The target is a PadR family transcriptional regulator from Planctomycetota.

Target sequence: MPPRMADKLERDLSVGTAWLVVLAVIAGADEAIHGYEIARRLADDAPEGLSFKQGTLYPMLRAMEADGLIRSSLVPSTEGPARKCFVLTPDGRRVLSAWTDTWRRTSRWVNRIVGGLDAGR

Starting nanobody (VHH) binder, numbered sequentially along the chain: QVQLQESGGGLVQAGGSLRLSCAASGQTSRVFSMGWFRQAPGKEREFVALIRLGSGITYYADSVQGRFTISRDNAETTVYLQMNSLKPEDTAVYYCAALQPFFPNMGLRISYWGQGTQVTVSS

This is the structural model for those sequences.
């Protein structure tokens, strides 16, 4: 594979992984979650090179909402203006389930092959 | 793995009605939408109707709009196609299809097909 094609594949995998973890964070919240809190939870233990700045996250949230995977609402706040918060839709839960299952299968397969490289010599 | 089983096909006179069913089994929680395609002899398989299992949003081909209704059961594992005002040109093998999101991108792909059920509309 040409080096430019390999770089494209790596970027596509990173984007897909980012969408999965964003959906998972929203699904794991006890209630509607603000974009700042999504970014904060994703920053915890994030792999090097995978960064969720607000300039990256909010376009993703807009795309997910346009696709019907999440829904936003304004949530009142006692300490300032209402905050834009997010929840998964029923369509979003089905996407999360499908991607989680595929990721688990893919990561197990990759880890088996890569783990063979680390096996004792 | 998802398996799809169609039923409800048959022979009907023009103007009549049929109801097709498609039951999904296996790992159905990852199916995003289900629907129907049809193939008449000598023609390519064409879209008929689709439903998002989560939201219930439906889509129809122009040729069946207003005559066909797609729906799903509460468990979201079976879809139905109610076909009213049938015409001879509706004669085809009807295939159930299940679409799932293709990881790592956001695209939807038809990932599973049923075996097909014959619908024949006589004049």
């Amino acid at each position: 594979m040409p080096p430019r094609m390999a770089d494209k594949l790596e970027r596509d995998l990173s984007v897909g992984t980012a969408w999965l973890v964003v959906l998972a964070v929203i699904a794991g919240a006890d209630e509607a979650i603000h974009g700042y809190e999504i970014a904060r939870r994703l920053a915890d233990d994030a792999p090097e090179g995978l960064s969720f700045k607000q300039g990256t996250l909010y376009p993703m949230l807009r795309a997910m909402e346009a696709d019907g995977l999440i829904r936003s609402s304004l949530v009142p706040s006692t300490e300032g203006p209402a905050r834009k918060c997010f929840v998964l839709t029923p369509d979003g839960r089905r996407v999360l389930s499908a991607w989680t299952d595929t990721w688990r299968r893919t990561s197990r397969w990759v880890n088996r092959i890569v783990g063979g490289l680390d096996a004792g010599r | 793995q998802v398996q799809l089983q169609e039923s409800g096909g048959g022979l009907v006179q023009a103007g009549g009605s049929l109801r097709l069913s498609c039951a999904a089994s296996g790992q159905t929680s990852r199916v995003f939408s289900m629907g129907w395609f049809r193939q008449a002899p000598g023609k390519e398989r064409e879209f008929v109707a689709l439903i998002r299992l989560g939201s219930g949003i439906t889509y129809y081909a122009d040729s069946v709009q207003g005559r066909f209704t797609i729906s799903r059961d509460n468990a979201e594992t079976t879809v139905y196609l109610q076909m009213n005002s049938l015409k001879p040109e509706d004669t085809a093998v009807y295939y159930c299809a299940a679409l799932q999101p293709f990881f790592p991108n956001m695209g939807l792909r038809i990932s599973y097909w049923g075996q097909g059920t014959q619908v024949t509309v006589s004049s």

Every structure and effect on binding described here comes from computation rather than experiment.

In silico, the affinity of the Phe102Arg variant improves over that of the starting design. In the binder's CDR3, Phe102 only grazes target Trp99, whereas Arg102 forms a backbone hydrogen bond to it. Since the bond involves the main chain, the gain may come from the loop settling differently without the phenyl ring, rather than from the added charge. This variant becomes the working design.

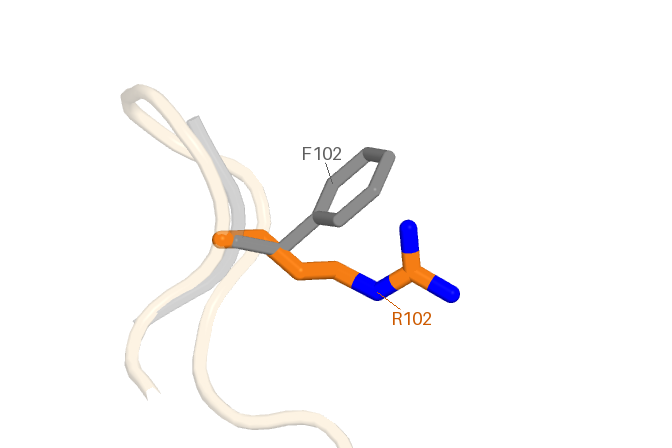
Close-up of Phe102Arg, with the old side chain in gray and the new one in orange; target residues, blue in these views, are too distant to be drawn here. Each close-up shows one of several predicted models, with close polar atoms joined by dashes; only those that persist from model to model count as bonds in the text.

The predicted effect of Ser29Arg on binding is essentially neutral. Ser29, in CDR1, makes only glancing contact with target Arg94 and Ser97, and the much longer arginine does the same. The position appears to lie at the rim of the interface, with room for a large side chain. The working design keeps Ser29.

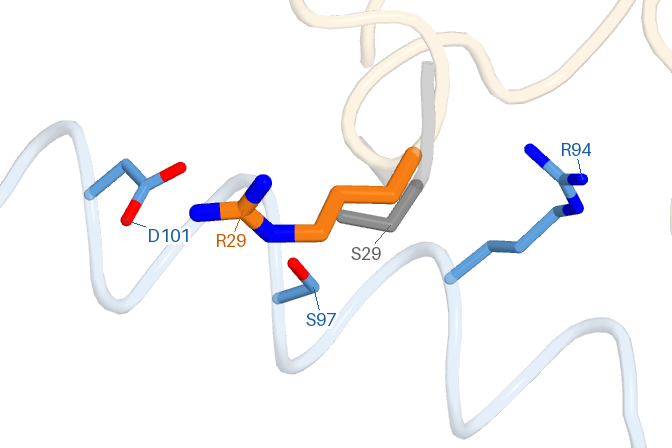
Close-up of Ser29Arg with target Arg94, Ser97 and Asp101.

With Ser55Asp applied, binding is predicted to be sharply reduced. Ser55, in CDR2, hydrogen-bonds to target Asp91 through both its backbone and its side chain, while the variant has no reliable bound pose. Aspartate replaces a small hydroxyl donor with a larger group that cannot normally donate, and repulsion between the two carboxylates probably adds to the cost. The mutation is dropped.

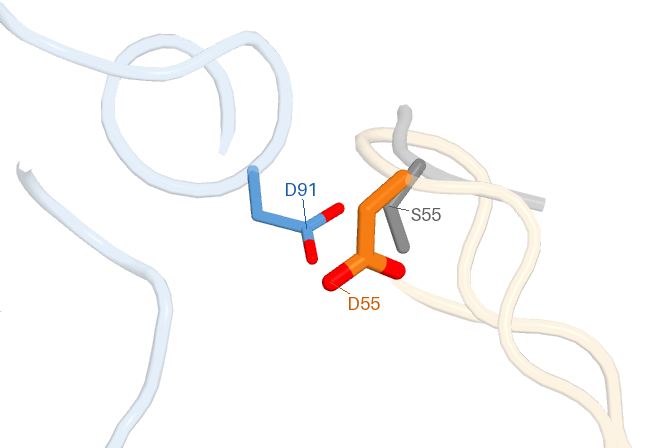
Ser55Asp laid onto the earlier design's pose, with target Asp91.

The modelled affinity of the Val31His variant falls far below that of the working design. Val31, in CDR1, makes a backbone hydrogen bond to target Arg94, and with histidine the complex can no longer be modelled with confidence. A main-chain bond does not itself require valine, so the contacts leave the loss unexplained, though the polar imidazole may suit this site poorly. Val31 is retained.

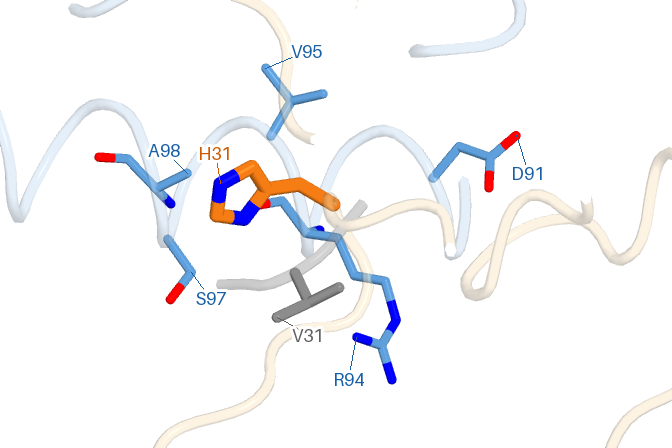
Val31His laid onto the earlier design's pose, with target Asp91, Arg94, Val95, Ser97 and Ala98.

For Val31Phe, the computed effect on binding is negligible. Phe31 preserves the backbone hydrogen bond to target Arg94, although binder Arg52 loses its hydrogen bond to the main chain of target Asp67. Because a phenyl ring is accommodated, size alone is unlikely to explain the histidine result, and a preference for nonpolar side chains fits both variants. The working design is unchanged.

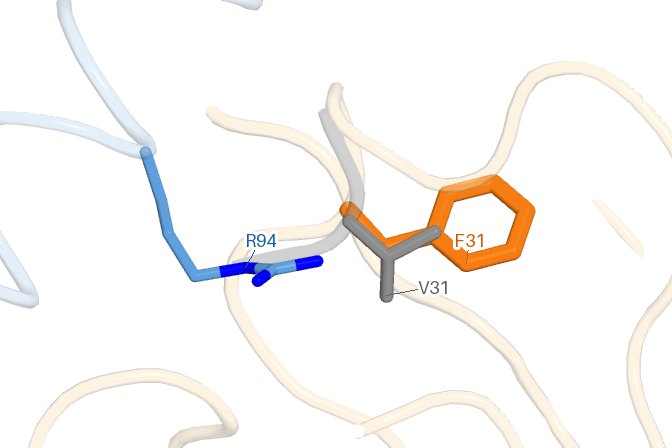
Close-up of Val31Phe with target Arg94.

When Ser55Ala/Phe103Pro is introduced, predicted binding is greatly weakened. In the working design, Ser55 bonds to target Asp91, and Phe103 in CDR3 packs against target Leu20, Trp99, Thr102 and Trp103. The variant yields no dependable pose. Alanine removes the hydroxyl, while proline takes a large ring out of a mostly hydrophobic patch and constrains the loop. Either could be responsible, and neither is kept.

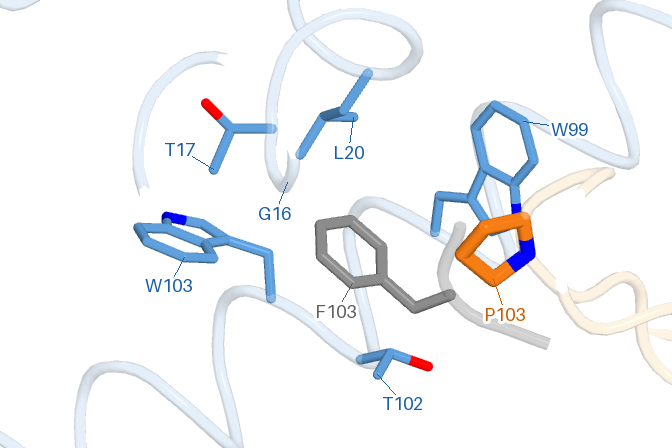
Phe103Pro laid onto the earlier design's pose, with target Gly16, Thr17, Leu20, Trp99, Thr102 and Trp103.

In silico, the affinity of the Ser55Asn variant declines steeply relative to the working design. The serine's two hydrogen bonds to target Asp91 give way to an uncertain binding mode. Asparagine is neutral and can donate hydrogen bonds, so charge repulsion cannot be the whole explanation at this position. The site seems to need the short reach and geometry of the serine hydroxyl, and Ser55 stays.

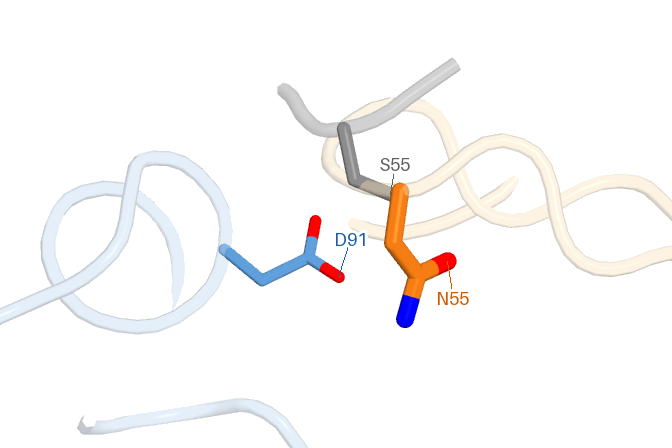
Close-up of Ser55Asn with target Asp91.

The predicted effect of Thr28Ile/Arg102Leu on binding is close to nil. In CDR1, Ile28 makes the same backbone hydrogen bond to target Arg94 as Thr28, and in CDR3, Leu102 keeps the one to target Trp99. Main-chain contacts can survive a change from polar to hydrophobic side chains, and the result supports the view that the charge of binder Arg102 is dispensable. The pair is not carried forward.

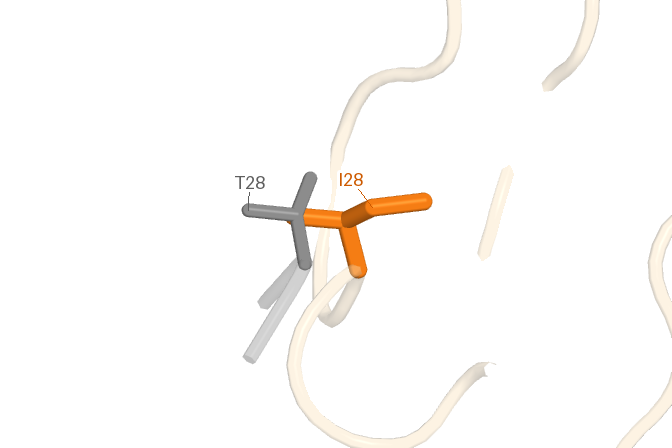
Close-up of Thr28Ile, with no target residue near enough to be drawn.

With Arg52Asn in place, binding is expected to be much weaker. Arg52, in CDR2, packs against target Asp91, forms a salt bridge with it and hydrogen-bonds to the backbone of target Asp67. No convincing pose is found for the variant. Asparagine has neither the charge nor the length of arginine, and probably cannot engage this acidic part of the target. Arg52 is retained.

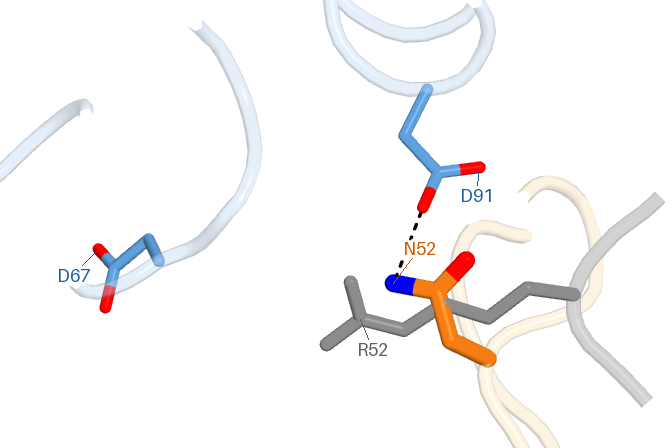
Close-up of Arg52Asn with target Asp67 and Asp91.

The computed affinity of the Leu53Val/Pro101Val variant is far lower than that of the working design. Leu53, in CDR2, lies against target Arg94, and Pro101, in CDR3, rests on target Val95, Ala98 and Trp99. With both replaced, the binder cannot be placed reliably. Although both sites remain hydrophobic, valine shortens the reach of the first and removes the ring constraint of the second, so shape may matter at either. Both mutations are discarded.

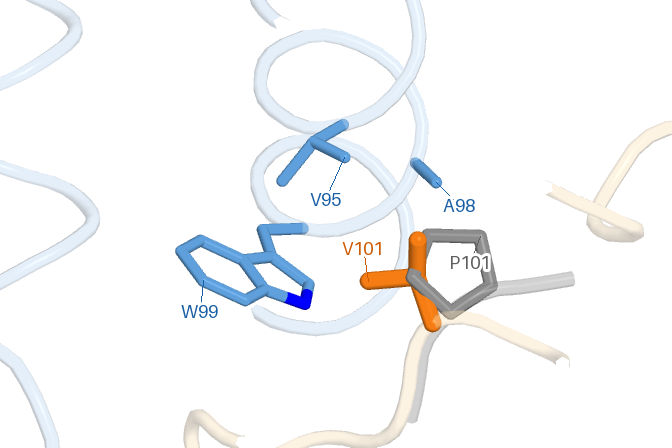
Close-up of Pro101Val with target Val95, Ala98 and Trp99.

For Pro101Trp/Pro104Asp, the predicted effect on binding is unfavorable. Trp101 still meets target Val95, but exchanges the proline's contacts with Ala98 and Trp99 for Trp19, Asp67 and Leu69. Also in CDR3, Pro104 packs against target Gly16, whereas Asp104 finds no stable partner.

The pose shifts, and binder Phe32 gains contact with target Leu69. However, binder Arg30 loses its salt bridge to target Asp101, binder Arg102 its backbone bond to target Trp99, and binder Phe103 its packing on target Leu20. The bulky indole may be displacing the nanobody, although the two mutations cannot be separated. The working design keeps both prolines.

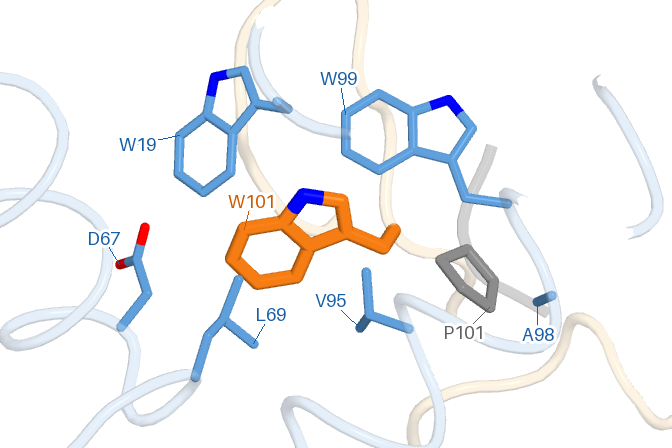
Close-up of Pro101Trp with target Trp19, Asp67, Leu69, Val95, Ala98 and Trp99.

With Phe32Ile/Ser55Tyr applied, modelled binding is severely reduced. Phe32, in CDR1, normally packs against target Asp91 and Val95, with Ser55 bonding to the same aspartate, but the variant has no trustworthy pose. Tyrosine carries its hydroxyl much farther from the backbone than serine does. Given the single mutations at position 55, this change could account for the loss, leaving the effect of Ile32 unknown. Neither is adopted.

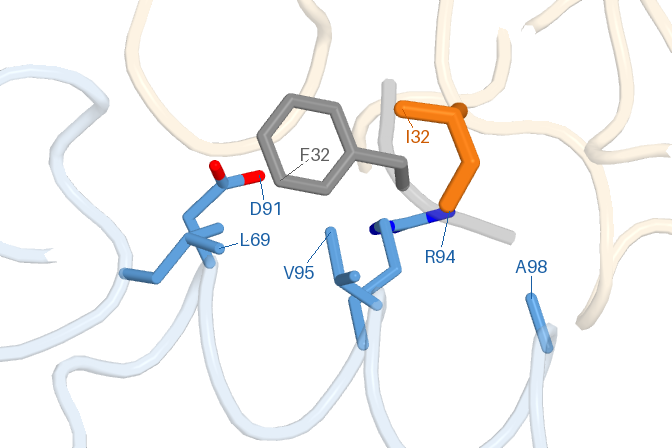
Close-up of Phe32Ile with target Leu69, Asp91, Arg94, Val95 and Ala98.

In silico, the affinity of the Arg30Thr variant rises above that of the working design. Arg30, in CDR1, packs against target Ala98 and Asp101 and forms a salt bridge with the latter, but also lies near the like charge of target Arg105. Thr30 keeps the packing and has neither charge interaction. Binder Arg52 also loses its bond to the backbone of target Asp67. Relief of repulsion, perhaps helped by a less flexible side chain, appears to outweigh these losses. The mutation joins Phe102Arg in the working design.

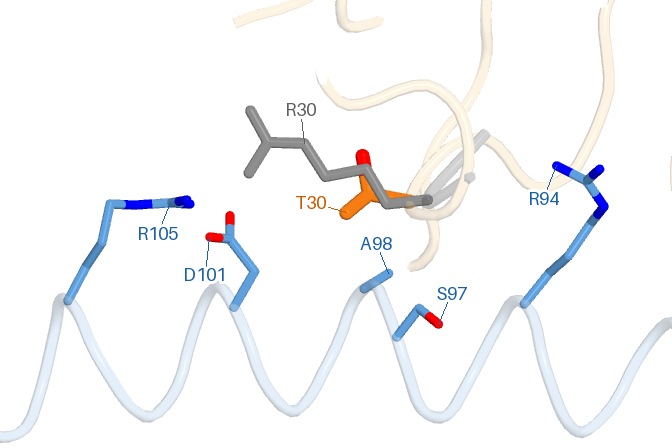
Close-up of Arg30Thr with target Arg94, Ser97, Ala98, Asp101 and Arg105.

The computed effect of Thr28Ser/Ser55Gln on binding is strongly unfavorable. Thr28 contributes a backbone hydrogen bond to target Arg94 and Ser55 its two bonds to target Asp91, whereas the variant's placement is uncertain. Position 28 accepted isoleucine in an earlier pair, so suspicion falls mainly on glutamine, which like asparagine is probably too long to stand in for serine. This pair alone cannot establish that, and it is set aside.

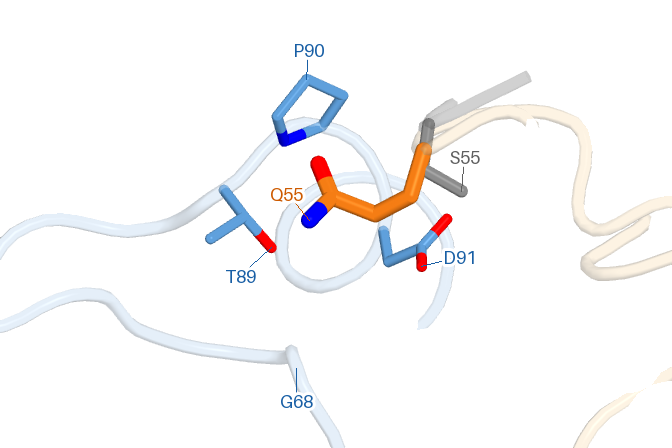
Close-up of Ser55Gln with target Gly68, Thr89, Pro90 and Asp91.

With Ser29Arg/Pro104Gly applied, binding is predicted to be enhanced. Where Ser29 only brushes target Arg94 and Ser97, Arg29 now packs against Ser97, though close to the like charge of target Arg104. Gly104 gives up the proline's packing on target Gly16 and lightly touches Trp19 and Trp99, while binder Met106 loses its packing on that same Trp99.

These contacts do not readily explain the gain. Ser29Arg alone was neutral, which might point to glycine relaxing CDR3, but that variant still had Arg30 next door, and the arginine may fare differently beside Thr30. Both mutations enter the working design.

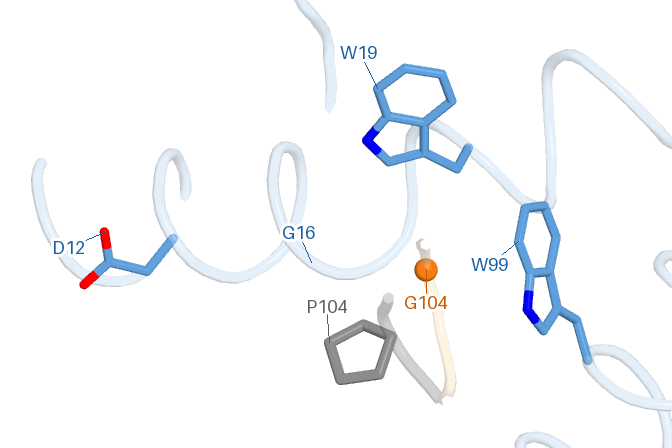
Close-up of Pro104Gly with target Asp12, Gly16, Trp19 and Trp99.

The best design overall carries Ser29Arg/Arg30Thr/Phe102Arg/Pro104Gly. Its predicted binding is far better than that of the starting nanobody, and its interface is modelled with moderate confidence.

Final sequence: QVQLQESGGGLVQAGGSLRLSCAASGQTRTVFSMGWFRQAPGKEREFVALIRLGSGITYYADSVQGRFTISRDNAETTVYLQMNSLKPEDTAVYYCAALQPRFGNMGLRISYWGQGTQVTVSS

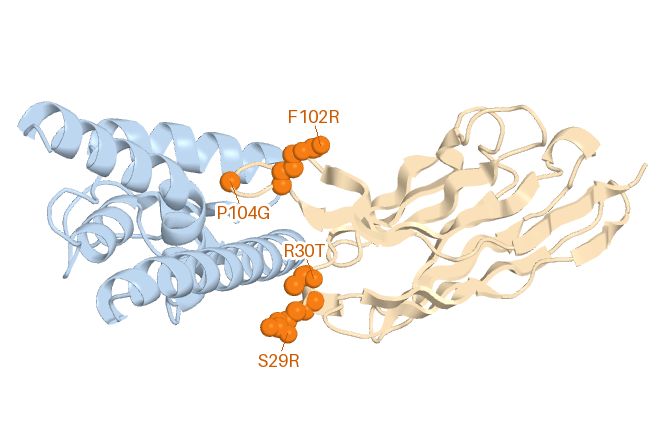
The whole final complex, with the target in pale blue, the binder in pale orange and the side chains that differ from the start as orange spheres.

The predictions favor a binder that meets target Asp91 with a long cation at position 52 and a small hydroxyl at position 55, with binder Phe32 packed alongside. Target Arg94 is held by backbone bonds from binder positions 28 and 31, packing from Leu53 and a salt bridge from framework Glu76, which was never varied. Position 31 accepts the nonpolar valine or phenylalanine. Near target Asp101 and Arg105, a compact, neutral threonine is preferred to arginine at binder position 30.

In CDR3, the models favor keeping Pro101 against target Val95 and Ala98, and the aromatic Phe103 against target Leu20, Trp99, Thr102 and Trp103, although these two residues and Phe32 and Leu53 were changed only in pairs. Binder position 102 bonds to target Trp99 through its backbone with either arginine or leucine, and Gly104 is favored in combination with Arg29. The predictions argue against replacing Ser55, shortening and neutralizing Arg52, placing histidine at position 31 and, more tentatively, adding bulk at binder position 101.